Q: A methionine on one of the target's helices lies amid the site this nanobody covers. The target is a bacterial zinc-binding protein.

Target sequence: MSEKKSCCCSAAPKLLFACSGGADVGALADQVARKLTADGVAKMFCLAGIGGRVSGILKTTEAASKIVAIDGCPLNCARKSLEEAGFTDFGHVQLADLGFKKGESPVTEERVMTAAMAVAPHFANLS

Starting nanobody: QVQLQESGGGLVQAGGSLRLSCTYSGQTEGLSGIGWFRQAPGKERETVATIIFYMDITQYADAVKGRFTISRDNAKDTVYLEMNSLKPEDTAVYYCASMRVRDGKLEPDNWGQGTQVTVSS

The two are predicted to dock like this:
């Protein structure tokens, strides 16, 4: 039954979805997800694939050990996209809750680092 | 809220060593790190060292660089401050604090009750 996916599979992936919207905070969400991917904390995955119901993206996301959505946009596009595709068990970080306001938060290395400090712990077992 | 409990303080001769422990628990989701702070009599509380859980990045005040080491035991939810080559001016109450991103900055959120470190000459 199984799970006869023969598995050379490594551990289930830890996935990030960023809204990557056009505003400064959307660009910040995008850059945070890319930084955490480069640092090996998680893997940035394709939010457009969630919205488009792309089969491979959905299957990988269903298999994830942890999912975190990062929204810079006040509309919470990443969260809503996951919810509309049937995902309900994921962490959510809204950059406004961290104090990054639309129109006042141009992407800088410092802001990317600060937001990463808040997002990365969602992927750790806190024990 | 995050609860924090310090231990390991005491009296030590100048040049000696102590290791402080900070055990944290409670609402630790999204906790970005732990910081050690100290307050000497008549002075303001000052940052000593911070460990940021993202990549275990450590930061130290200039006055303690090379003498103090902050480290983490993730399995025990404990952060340590190893203090070597202690000087009388290190005498203070040492506090650990949970660190969270707030208002676009990493800031202390909740504090322990503190542990006294006294360095005699």
């Amino acid at each position: 039954m199984s799970e006869k996916k023969s598995c050379c599979c490594s551990a289930a992936p830890k996935l990030l979805f960023a809204c990557s919207g056009g505003a400064d905070v959307g660009a910040l969400a995008d850059q945070v997800a890319r930084k955490l991917t480069a640092d090996g904390v998680a893997k940035m995955f394709c939010l457009a694939g969630i919205g488009g119901r792309v089969s491979g993206i959905l299957k990988t996301t269903e298999a994830a050990s942890k999912i975190v959505a990062i929204d810079g946009c006040p509309l919470n596009c990443a969260r809503k996209s996951l919810e509309e595709a049937g995902f309900t068990d994921f962490g959510h970080v809204q950059l406004a809750d961290l104090g990054f306001k639309k129109g006042e938060s141009p992407v800088t290395e410092e802001r990317v680092m600060t937001a990463a400090m808040a997002v990365a712990p969602h992927f750790a077992n806190l024990s | 809220q995050v609860q924090l409990q310090e231990s390991g303080g005491g009296l030590v001769q100048a040049g000696g060593s102590l290791r402080l422990s900070c055990t944290y628990s409670g609402q630790t989701e999204g906790l970005s790190g732990i910081g050690w702070f100290r307050q000497a009599p008549g002075k303001e509380r000052e940052t000593v060292a911070t460990i940021i859980f993202y990549m275990d990045i450590t930061q130290y005040a200039d006055a303690v660089k090379g003498r103090f080491t902050i480290s983490r035991d993730n399995a025990k939810d404990t952060v340590y401050l190893e203090m070597n080559s202690l000087k009388p001016e290190d005498t203070a109450v040492y506090y650990c604090a949970s660190m969270r991103v707030r208002d676009g900055k990493l800031e202390p959120d909740n504090w322990g009750q503190g542990t006294q470190v006294t360095v005699s000459s």

How should I read the comparisons?

A: Every structure and binding change is a computed prediction, unconfirmed by measurement. Numbering is sequential along each chain. Substitutions are in the binder, and the residues they touch are the target's. Each design is built on, and compared with, the current lead.

Q: Take L31P and S32R in CDR1. L31 grazes target P121, and S32 hydrogen-bonds to the backbone of that methionine, M117. Better, worse or a tie?

A: Far worse, by prediction. No reliable pose emerges. Proline may distort the loop, or arginine may crowd the helix.

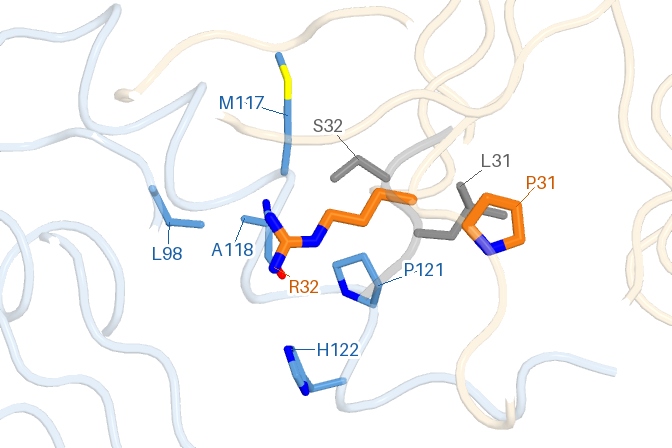
S32R and L31P overlaid on the earlier pose near M117 and P121, with old side chains gray, new ones orange and target residues blue. Each close-up shows one of several predicted models, with close polar atoms joined by dashes; the text follows the consensus of the predictions, so the two can differ.

Q: What about E29Q, L31V, Y54K and L106K? E29 rests on H122 and L106 on M117. Y54, in CDR2, lies against L36, V41, M113, A116, M117 and A120 and hydrogen-bonds to K35 and D39. Is weaker binding expected?

A: Yes, much weaker, with no dependable pose. Lysines plausibly suit this largely nonpolar surface poorly.

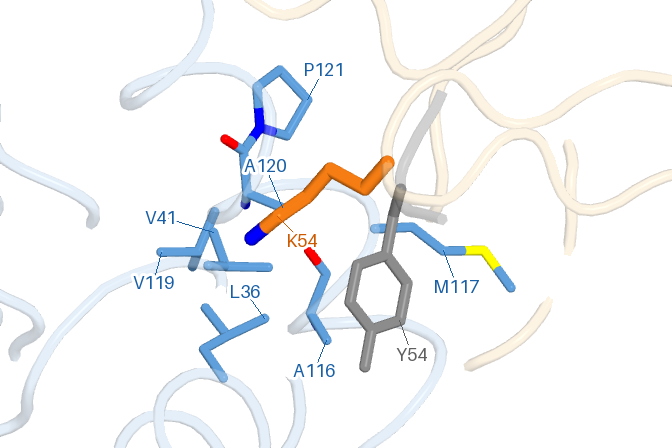
Y54K overlaid on the earlier pose near target L36, M117 and A120.

Q: How does S32Q with D103R stack up? S32 bonds to M117, and D103, in CDR3, makes a backbone-to-backbone hydrogen bond with L98.

A: Behind, in the model. Q32 trades its hydrogen bond for packing against M117 and A118, while R103 keeps the L98 bond. Either bulk at 32 or reversed charge at 103 could be responsible.

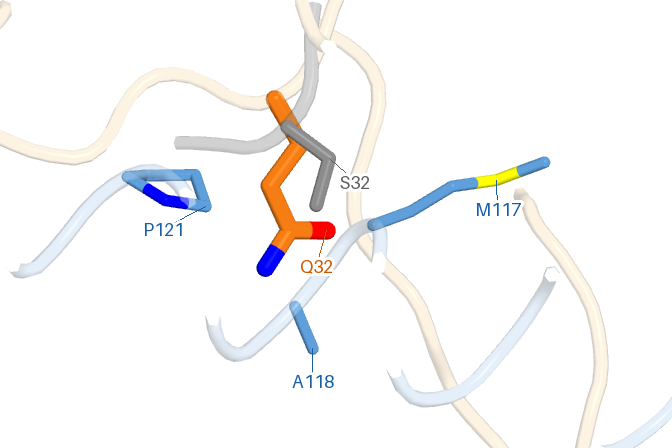
S32Q beside target M117 and A118.

Q: G30 brushes P121 and H122, and Y54 fills its broad patch. Do G30Y and Y54I gain affinity?

A: No, predicted affinity drops sharply. Y30 only brushes the same residues, and I54 reaches just A120. The lost packing and hydrogen bonds are the likely cost.

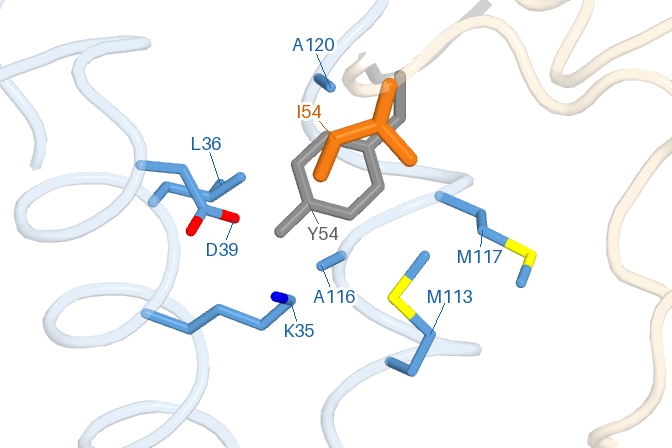
Y54I near target L36, D39 and A120.

Q: S32 bonds to the M117 backbone, and G104 to that of L98. Do S32A and G104L favour complex formation?

A: They are predicted to, and this becomes the current lead. A32 lightly touches M117 and P121, and V101 shifts from T114 to M117. L104 keeps the backbone bond and adds packing on G99 and F100. Covering that loop probably helps, though neither substitution is tested alone.

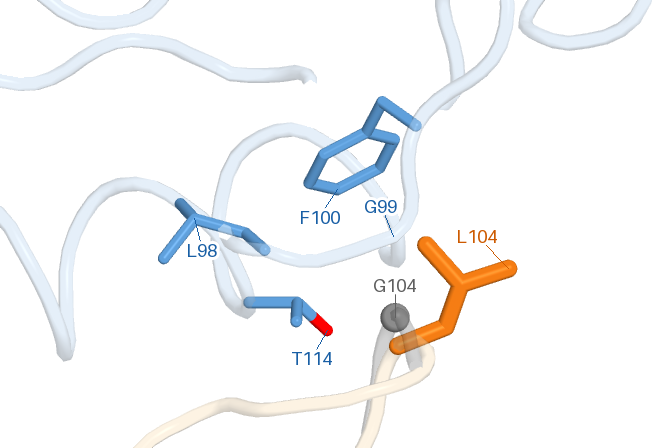
G104L beside target L98, G99 and F100.

Q: Can T28L, Y54V, R102G and L106D out-bind it? T28 skims S127, R102 skims L98, Y54 holds its patch, and L106 has no stable contact here.

A: No, the prediction falls far short, without a credible pose. Valine may be too short to replace the ring, among other possible causes.

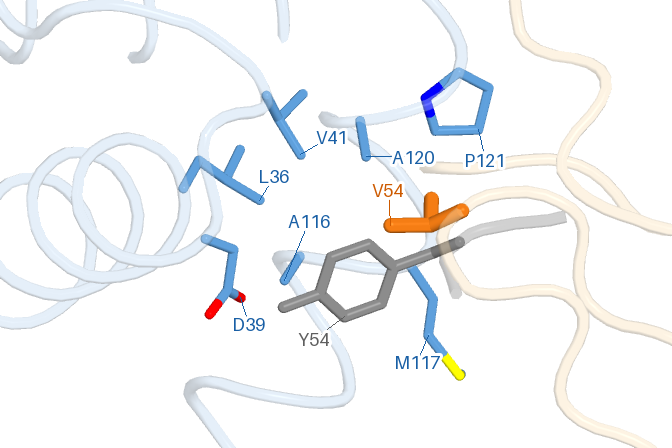
Y54V overlaid on the earlier pose near target L36, D39 and M117.

Q: G30 grazes A118, P121 and H122, while M55 touches nothing steadily. How would you tag G30V with M55R?

A: Predicted better, so both join the current lead. The contacts don't explain it: V30 has no lasting contact, R55 sits near the like-charged K35, and E29 loses a salt bridge to K66 and a hydrogen bond to H122.

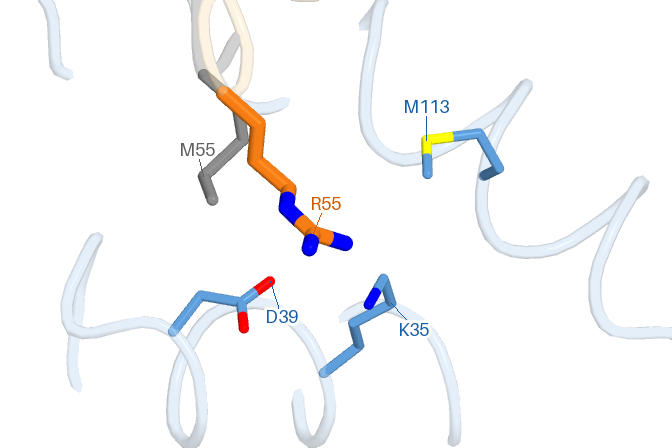
M55R near target K35 and D39.

Q: Y54 covers its patch, bonding to D39, and V101 presses on L98, M117 and A118. Does Y54A with V101A bind less well?

A: Far less well, the model says, and it finds no convincing pose. Two alanines presumably leave too much nonpolar surface uncovered.

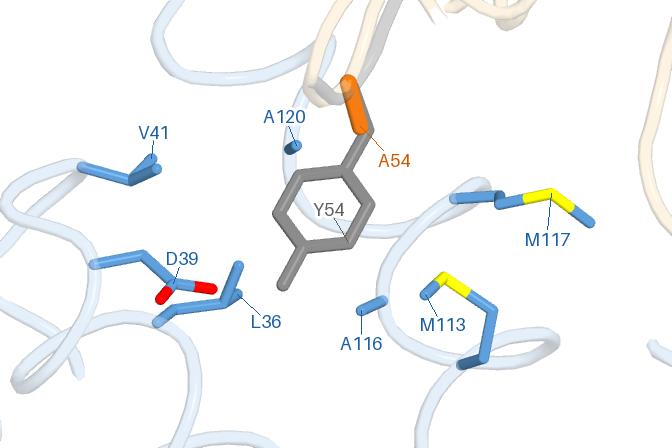
Y54A overlaid on the earlier pose near target L36, M113 and M117.

Q: Y54 and L106 both touch M117. Where do Y54I and L106Y stand?

A: Far behind in predicted binding, with the pose uncertain. Isoleucine may again underfill the patch, and tyrosine could be too large at 106.

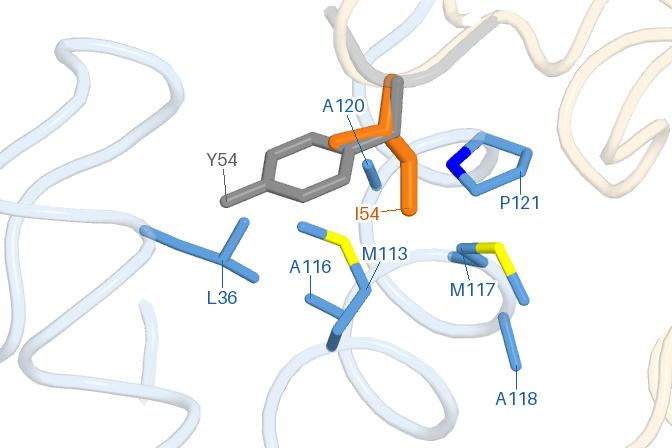
Y54I overlaid on the earlier pose near target M117 and A120.

Q: E29 lies on H122, and Y54 spans K35 to A120. Do E29L and Y54L raise affinity?

A: No, computed affinity is about unchanged, and the current lead stays. L29 still meets H122. L54 keeps L36, M113 and A116 but loses the D39 bond, while A32 settles on M117 and R55 on D39. The ring and hydroxyl thus seem dispensable here, although L29 may be compensating.

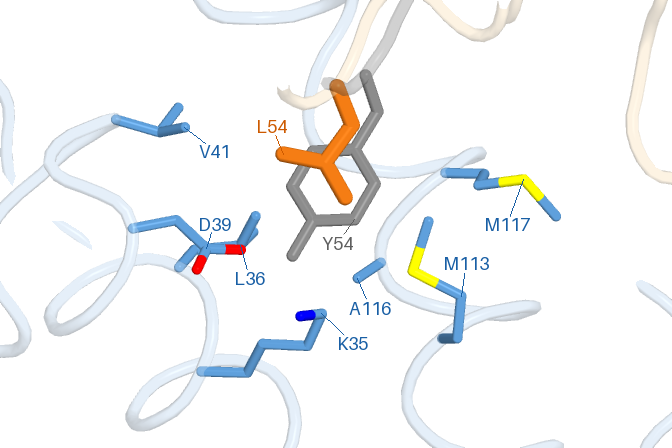
Y54L beside target L36, M113 and A116.

Q: Is the complex favoured by L31N, Y54W, L104M and L106Y? The old residues touch P121, the L36 patch, the L98–F100 stretch and M117, respectively.

A: It is predicted to be strongly disfavoured. No trustworthy pose appears. Larger side chains at 54 and 106 might crowd the site, but four substitutions obscure the cause.

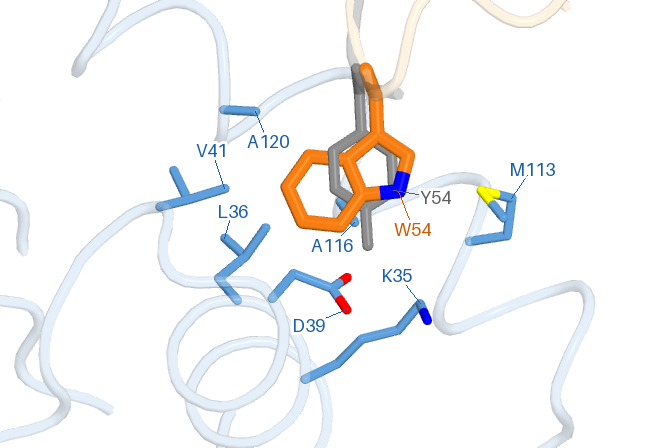
Y54W overlaid on the earlier pose near target K35, L36 and M113.

Q: I52 leans on M117, and D103 bonds to the L98 backbone. Can I52V with D103W beat the current lead?

A: No, it is expected to bind less well. Both contacts persist, so they offer no explanation. As with D103R, losing the aspartate may matter.

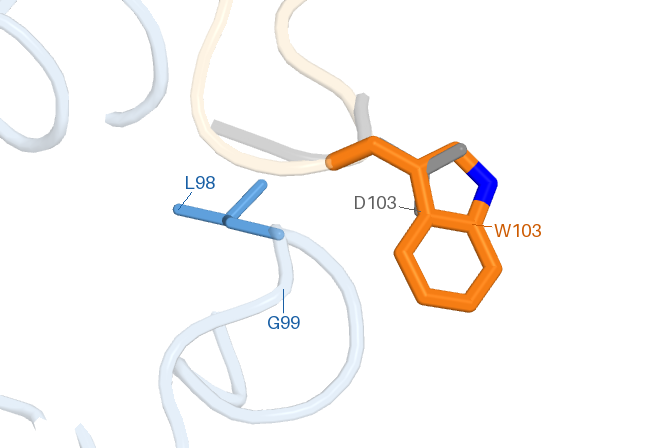
D103W beside target L98 and G99.

Q: Consider Y54W with V101I. Y54 sits in its patch, and V101 against L98, M117 and A118. Better, worse or level?

A: Much worse, as computed. Yet W54 keeps the patch and the D39 bond, I101 adds T114, and R55 gains a salt bridge to D39. The contacts don't account for the loss; the extra bulk may cause strain.

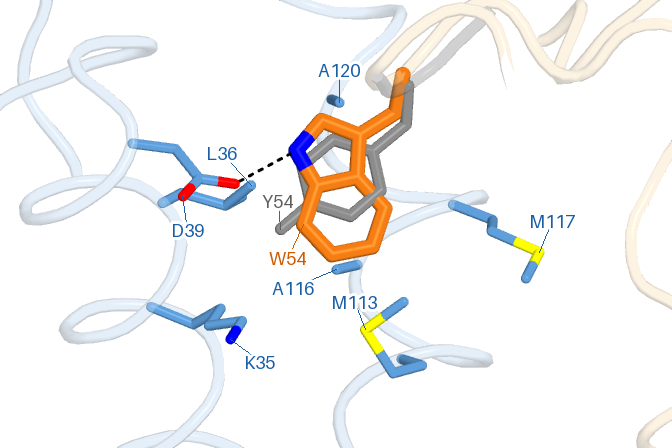
Y54W among target L36, D39 and M117.

Q: I52 touches M117, and L104 holds L98, G99 and F100. Do I52P and L104F weaken binding?

A: Yes, greatly, by prediction. P52 leaves M117, and F104 keeps its packing but loses the L98 backbone bond. These losses probably outweigh a new salt bridge from R55 to D39.

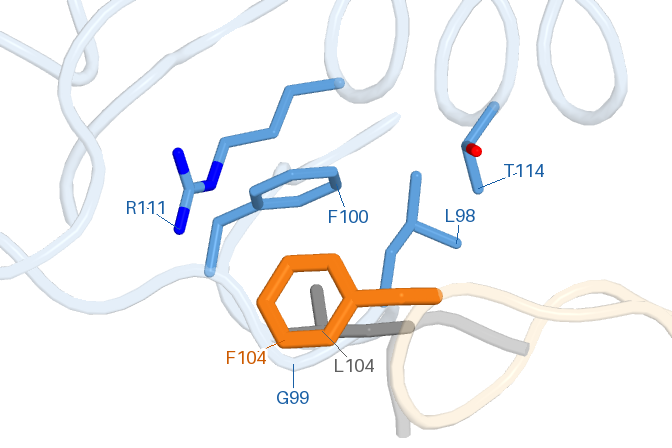
L104F beside target L98, G99 and F100.

Q: I52 and Y54 both rest on M117. How do I52R and Y54H compare?

A: Far behind in the model, with no settled pose. Charged or polar groups are probably poor partners for the methionine and its nonpolar neighbours.

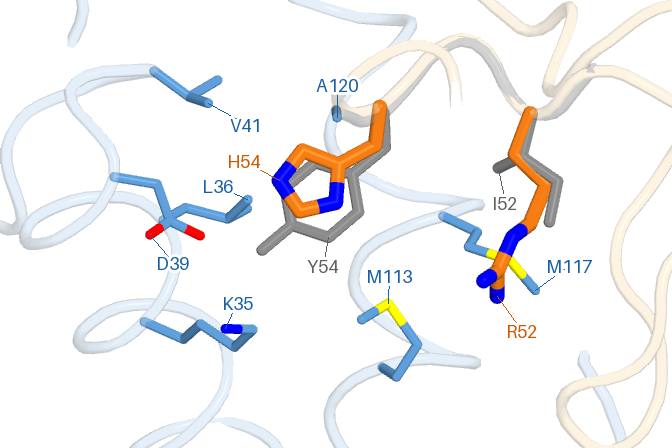
Y54H and I52R overlaid on the earlier pose near target L36, M113 and M117.

Q: V30 and G33 lack steady contacts, L31 grazes P121, and I52 meets M117. Do V30Y, L31I, G33A and I52T improve affinity?

A: Yes, predicted affinity improves, making this the current lead. Y30 skims H122, I31 skims P121, and A33 stays clear. T52 keeps M117, while A32 now packs on M117 and R55 on M113. The loops may seat more snugly, but no single substitution can be credited.

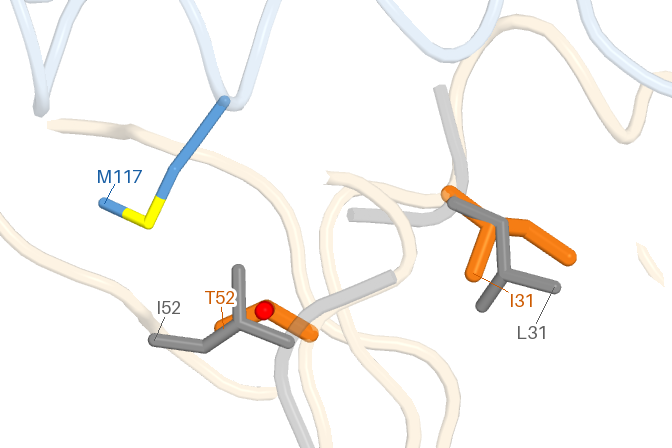
I52T and L31I beside target M117.

Q: Which design is best overall?

A: That one, predicted to bind far better than the start, with a confidently modelled interface. It carries G30Y, L31I, S32A, G33A, I52T, M55R and G104L.

Final sequence: QVQLQESGGGLVQAGGSLRLSCTYSGQTEYIAAIGWFRQAPGKERETVATITFYRDITQYADAVKGRFTISRDNAKDTVYLEMNSLKPEDTAVYYCASMRVRDLKLEPDNWGQGTQVTVSS

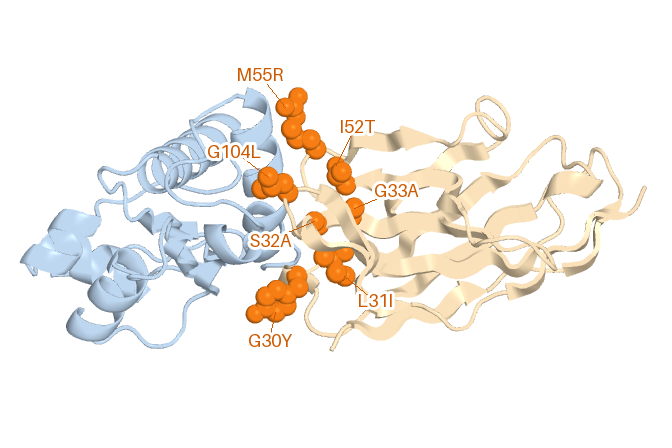
The final complex, with target pale blue, binder pale orange and side chains that differ from the start as orange spheres.

Q: What does this target want from a binder?

A: The predictions favour surrounding target M117 with modest, uncharged side chains: the binder's A32, T52, V101 and L106. Binder position 54 covers the patch around target L36, M113 and A116, where tyrosine also bonds to D39; only leucine, paired with E29L, keeps pace. In CDR3, they favour keeping the backbone bonds from D103 and L104 to target L98, with the leucine against G99 and F100.

They disfavour designs with other replacements at 54, long side chains at 32, proline or arginine at 52, bulky replacements for D103, or charge or tyrosine at 106. Because these substitutions all come in combinations, each warning is tentative.